Reading a Mixed Surface: Mutations at a Peptide Deformylase Site

How does a small helical protein hold a surface that is greasy in one place and charged in the next? The site here, on bacterial peptide deformylase, sets valines and isoleucines beside arginines, a lysine and an aspartate, with stretches of exposed backbone between them. A binder has to match each patch with a suitable side chain. The enzyme itself removes the formyl group from the start of newly made bacterial proteins.

Every structure and every outcome below comes from computation; nobody has measured binding for any of these proteins.

Target, peptide deformylase: MAALKIVELGEPVLRQQCRKVTVINKKIKKLLDGMRETMYRSNGVGLAAPQVGVSKRIVVVDVGKGVWELINPEIVFQEGEEMGVEGCLSIPGVAGEVNRAARVRVRALDRQGRQQVITAEGLGARALQHEIDHLDGILFIDRAVKIGRQES

Starting binder, 89 residues: SKKERIKQKLIQAFDMLKYIYLQGMEELDEDLFKAIQKARKDFVKNPENQKEKLKQLERLLDIVAKKVGEDHEKVKELRKFLEEIKKEL

In the starting model, the binder's first helix lies along the target's E8 to R15 and reaches V94, while its second helix sits near I141 and I147. A short loop joins the two. Each mutant below changes the reference, meaning the best design so far, and replaces it only if predicted to bind better.

1. Does L22K strengthen or weaken the complex with the target? Result: it is predicted to weaken it, by a large margin, so the reference stays. L22, on the binder's first helix, packs against the target's V94, and its backbone hydrogen-bonds to R149. With K22 the model gives no reliable pose, so the new contacts can't be read. A likely reason is that a charged side chain suits the greasy V94 poorly.

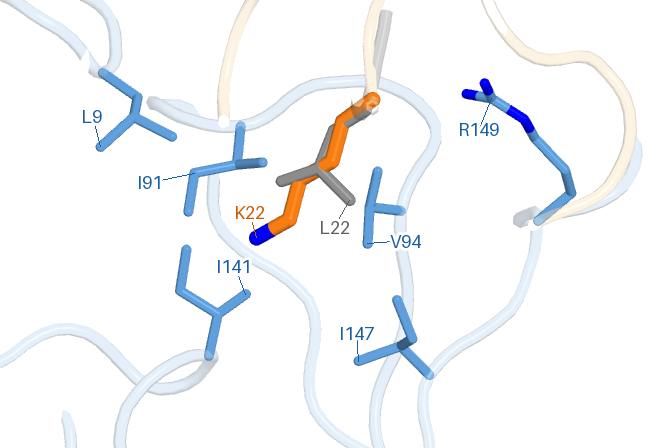
L22K laid onto the earlier design's pose, with the old side chain gray, the new one orange and the target's residues, including V94, I141 and R149, blue. Throughout, dashed lines are the polar contacts of just the one model drawn; the text counts only contacts that most of the models share.

2. Describe the binding consequence of the L22R mutation. Result: decline, and a large one by prediction; the reference is unchanged. The position is the same, beside the target's V94, and again the pose can't be trusted. Arginine is longer than leucine and carries a positive charge, which probably fits this hydrophobic spot badly.

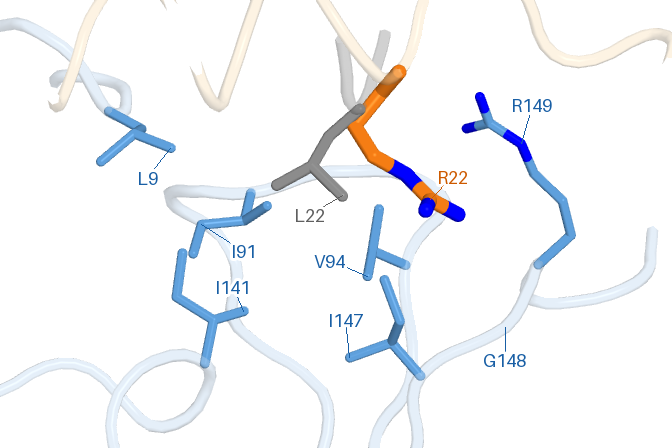
L22R laid onto the earlier design's pose, near the target's V94, I147 and R149.

3. Gain, loss or no change from K34F? Result: a plain predicted gain, and F34 joins the reference. K34 sits on the second helix and makes no steady contact with the target. F34 packs against the target's V145, probably because an aromatic ring offers that valine a hydrophobic partner. Elsewhere, the binder's D15 no longer packs on the target's R15, though their salt bridge remains.

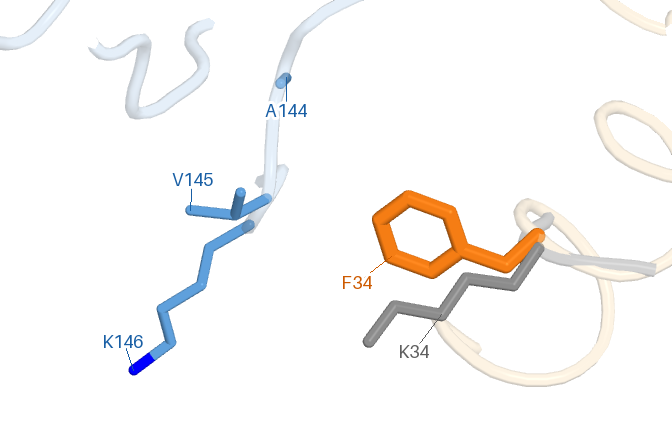
K34F beside the target's A144, V145 and K146.

4. Evaluate how Q37R affects this binder compared with the reference. Result: it probably outperforms the reference, by a plain margin, and R37 is carried forward. On the second helix, the side chain of Q37 hydrogen-bonds to the target's backbone at I141. R37 keeps that bond, adds others to the backbone of D142 and A144, and packs on D142. Arginine's positive charge probably suits the acidic D142. The binder's K18 gives up its packing on I141.

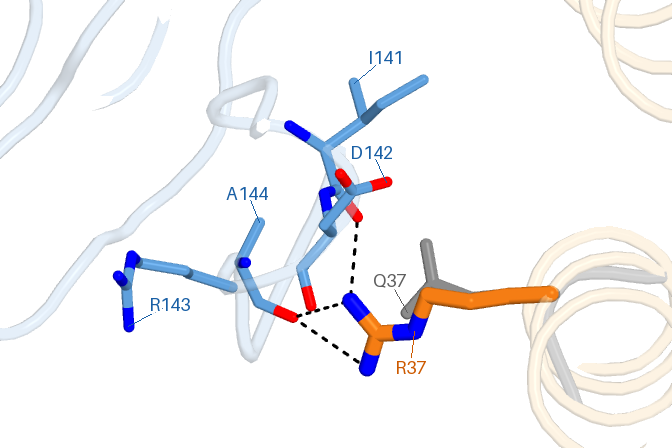
Q37R near the target's I141, D142, R143 and A144.

5. I hope you don't mind my asking, but does Q8A reduce how well the binder holds onto the target? Result: no, the predicted hold is about the same, and the reference stays as it is. Q8 lies on the first helix without a steady target contact, and A8 has none either. With nothing at the interface to lose, a neutral outcome is unsurprising.

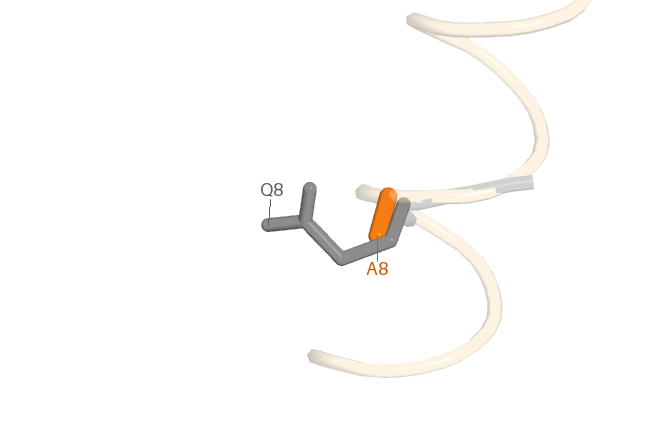
Q8A on the binder's first helix, with no target residue close enough to draw.

6. Say what Y19E does to the interaction with the target. Result: it loosens the interaction greatly, by prediction, and the reference keeps Y19. This first-helix tyrosine hydrogen-bonds to the target's E8 and packs on E8 and L9. E19 has no dependable pose. The probable trouble is charge: a second acid is placed where the target already has one, and the aromatic ring is gone.

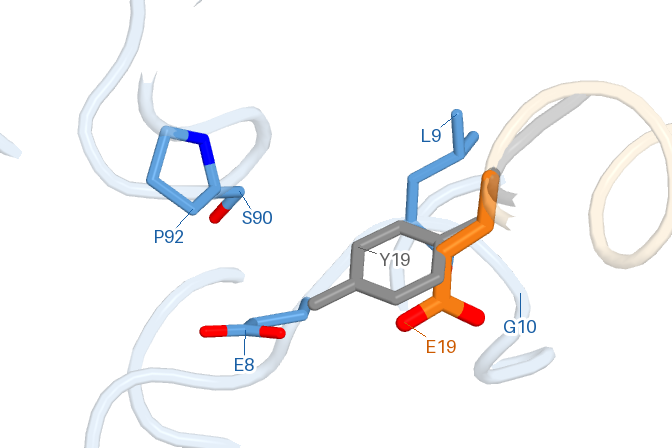
Y19E near the target's E8, L9 and P92.

7. Does F33M strengthen or weaken the complex with the target? Result: the model expects it to weaken the complex severely, so F33 remains in the reference. On the second helix, F33 packs on the target's I141 and I147. The pose with M33 is too uncertain to interpret. Methionine is hydrophobic too, so greasiness alone doesn't explain the drop; losing the aromatic ring may matter.

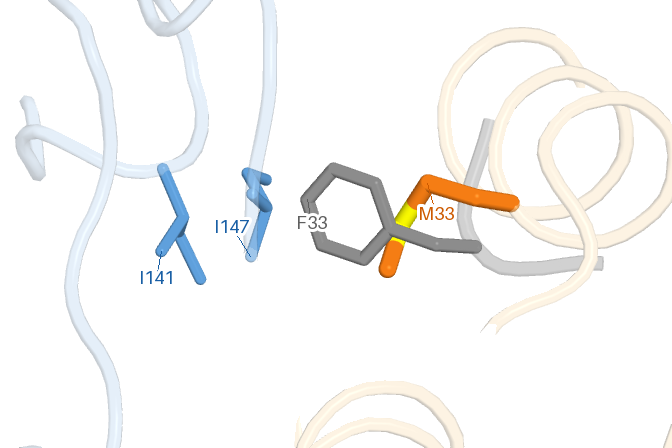
F33M beside the target's I141 and I147.

8. Describe the binding consequence of Q12S. Result: decline, plain in the prediction, and the reference holds. Near the start of the interface on the first helix, Q12's side chain hydrogen-bonds to the target's backbone at G10 and packs on P12. S12 makes only marginal contact with either, probably because serine is shorter. K18 regains its packing on I141, while the binder's Q23 loses its packing on the target's P92.

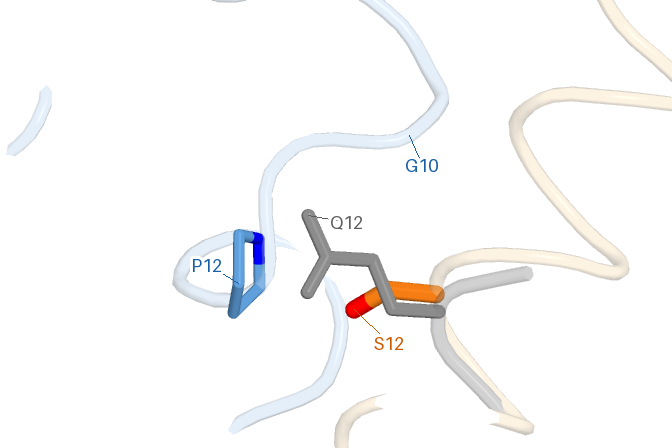
Q12S near the target's G10 and P12.

9. Gain, loss or no change from D15M? Result: loss, predicted to be large, and D15 stays in the reference. This first-helix aspartate packs on the target's L9 and forms a salt bridge with the target's R15. M15 yields no trustworthy pose. Methionine has no charge to offer that arginine, which is the likeliest reason for the loss.

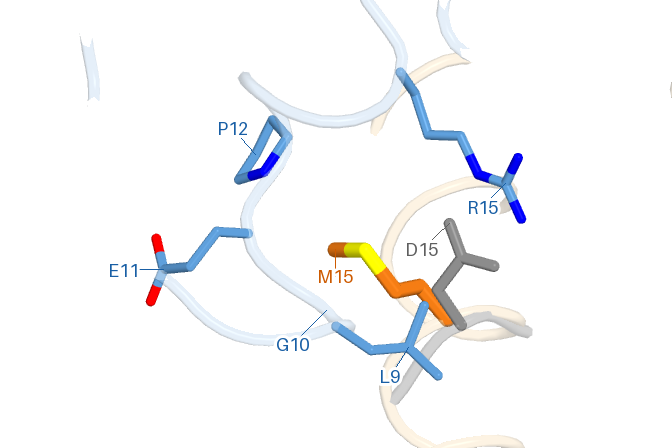
D15M laid onto the earlier design's pose, near the target's L9, P12 and R15.

10. Evaluate how R37L affects this binder compared with the reference. Result: it probably underperforms the reference by a wide margin, so R37 is kept. R37 bonds through its side chain to the target's backbone at I141, D142 and A144, and packs on D142. L37 can't be placed with confidence. Leucine's side chain can neither hydrogen-bond nor offer a positive charge to D142, which plausibly accounts for the result.

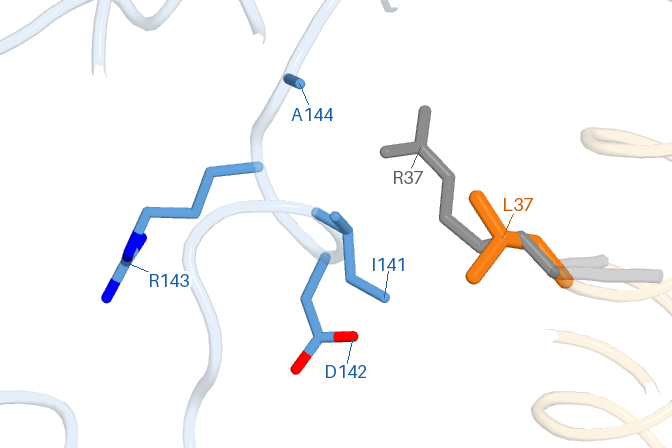
R37L near the target's I141, D142, R143 and A144.

11. I hope you don't mind my asking, but does F34Y reduce how well the binder holds onto the target? Result: yes, the hold is plainly reduced in the prediction, and F34 stays. Y34 gains a hydrogen bond to the target's backbone at V145 but loses the packing on that residue. Nearby, the binder's L28 stops packing on R149, and E30 loses both its hydrogen bond to the backbone of I147 and its packing there. The extra polar group seems not to repay those losses.

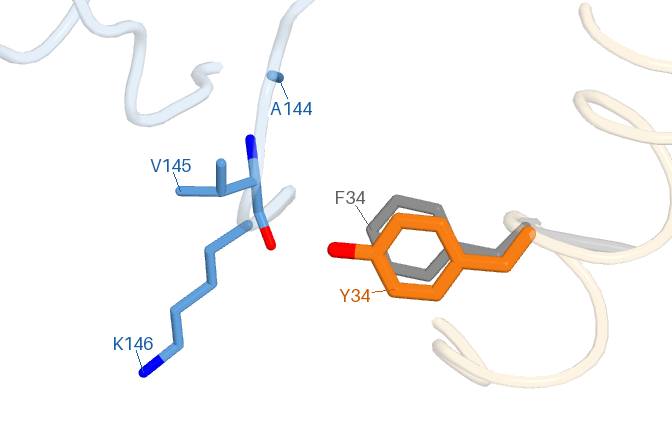
F34Y beside the target's A144, V145 and K146.

12. Say what Q12N does to the interaction with the target. Result: it loosens the interaction, plainly though not drastically by prediction, and Q12 remains. N12 still packs on the target's P12 but loses the hydrogen bond to the backbone of G10, even as K18 regains packing on I141. Asparagine has the same kind of polar group on a shorter side chain, so reach is the likely shortfall.

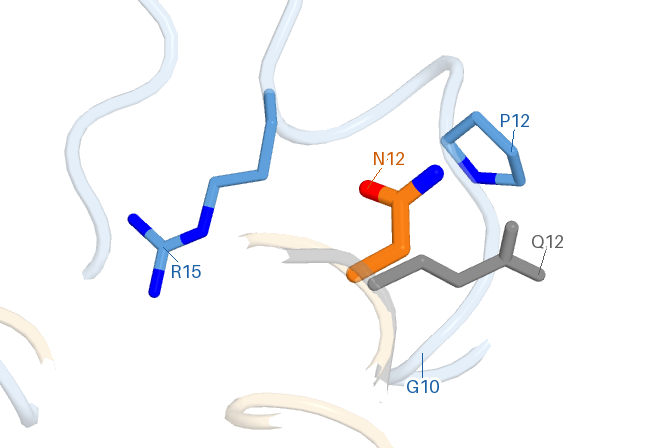
Q12N near the target's G10, P12 and R15.

13. Does K18L strengthen or weaken the complex with the target? Result: it is predicted to strengthen it by a large margin, and L18 enters the reference. K18, on the first helix, has a salt bridge with the target's D142 but also sits close to R15, a like charge. L18 makes only slight contact with L9 and I141, while the binder's D15 packs on R15 again. Relief from the repulsion near R15 probably outweighs the lost salt bridge.

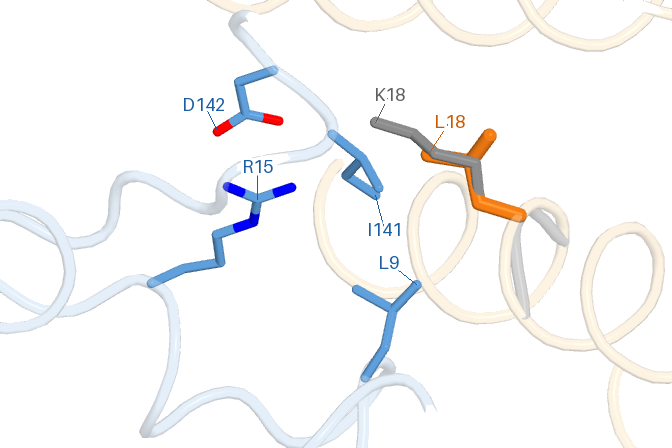
K18L near the target's L9, R15, I141 and D142.

14. Describe the binding consequence of E26Q. Result: none, or close to it, in the prediction, so the reference is unchanged. E26 is in the loop between the helices, at the very edge of contact with the target's R149, and Q26 is just as peripheral. Removing the negative charge appears to matter little at this distance.

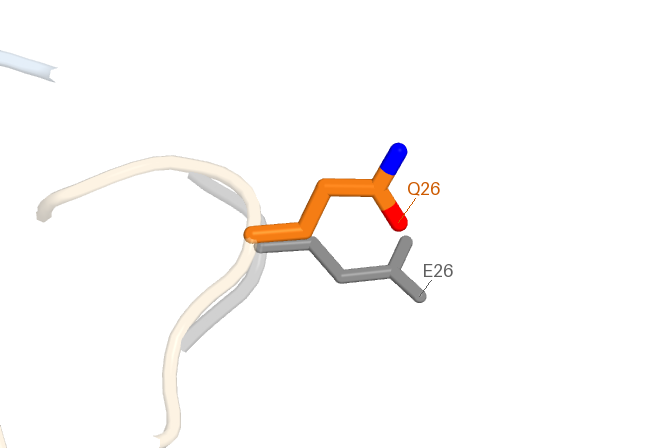
E26Q in the binder's loop, with no target residue close enough to draw.

15. Gain, loss or no change from E30N? Result: gain, a plain one by prediction, and N30 joins the reference. At the start of the second helix, E30 packs on the target's I147 and hydrogen-bonds to its backbone. N30 keeps both contacts and also packs on K146. That added contact may explain the improvement, though it is a modest change to rest the whole result on.

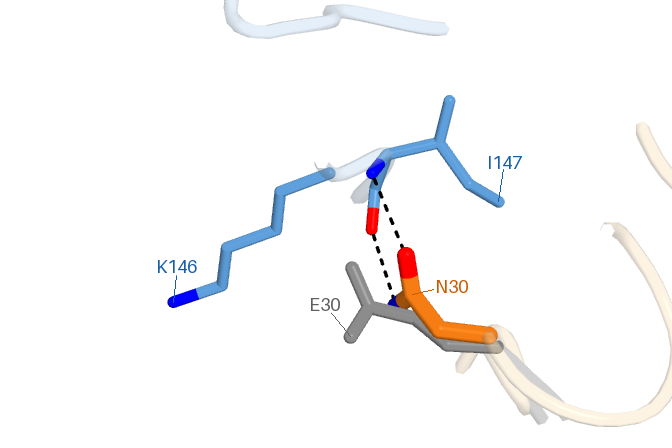
E30N beside the target's K146 and I147.

16. Evaluate how F33Y affects this binder compared with the reference. Result: it probably underperforms the reference, by a plain margin, so F33 stays. Y33 keeps the packing on the target's I141 and I147 and even adds a hydrogen bond to the backbone of I141. The contacts therefore don't explain the loss. One possibility is that the added polar group is unwelcome between two isoleucines.

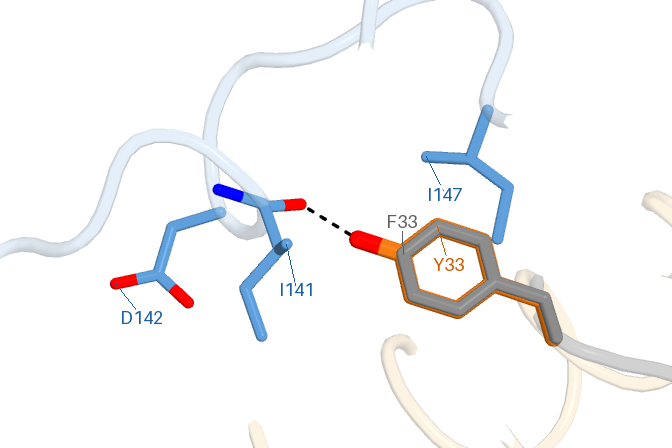
F33Y near the target's I141, D142 and I147.

17. I hope you don't mind my asking, but does L22Q reduce how well the binder holds onto the target? Result: yes, the predicted hold drops sharply, and L22 stays. In the current reference, L22 packs on both V94 and I141 of the target. Q22 loses I141, picks up I91, and keeps both V94 and the backbone hydrogen bond to R149; the binder's L28 also reaches V94. The contact list looks too healthy for so large a drop, but an uncharged polar side chain is probably still a poor match for this greasy pocket.

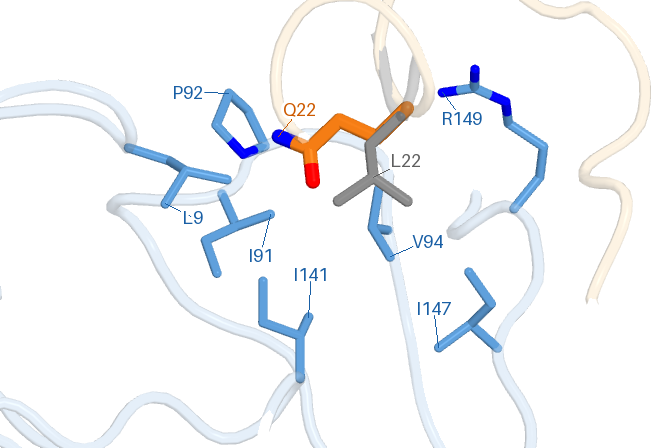
L22Q near the target's I91, V94, I141 and R149.

The best design overall is the start plus K34F, Q37R, K18L and E30N, and it is predicted to bind far better than the start.

Final binder: SKKERIKQKLIQAFDMLLYIYLQGMEELDNDLFFAIRKARKDFVKNPENQKEKLKQLERLLDIVAKKVGEDHEKVKELRKFLEEIKKEL

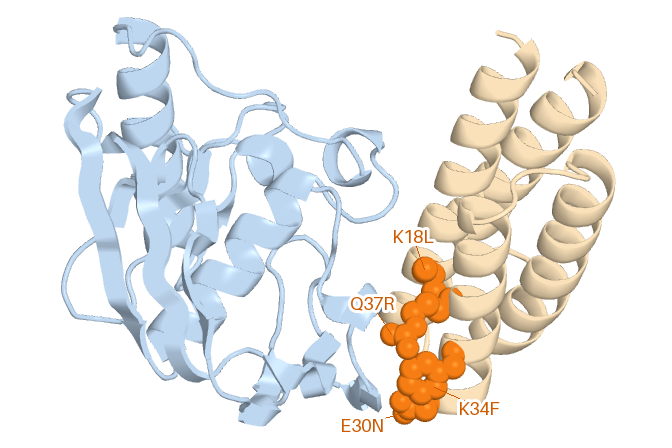
The whole final complex, with the target pale blue, the binder pale orange and the side chains that differ from the start as orange spheres.

What does this target want from a binder? The predictions favor a hydrophobic side chain at 22, facing V94 and I141, where lysine, arginine and glutamine all fail badly. They favor phenylalanine at 33 and 34, against I141, I147 and V145. Tyrosine loses at both positions despite a new hydrogen bond each time, so an extra bond is no guarantee of a better binder.

Around the greasy center, polar groups need the right length and charge. Glutamine at 12 reaches the backbone of G10, while serine and asparagine don't. Arginine at 37 suits the backbone around D142 better than glutamine, and far better than leucine. An aspartate at 15 answers the target's R15, and a tyrosine at 19 suits E8 and L9, though each was tested against only one alternative. Asparagine at 30 is favored over glutamate, for reasons less clear.

The things to avoid are a positive charge at 18, near R15, an acid at 19, beside E8, and polar side chains at 22. Positions 8 and 26 appear tolerant of the single change tried at each, so they offer little leverage on binding.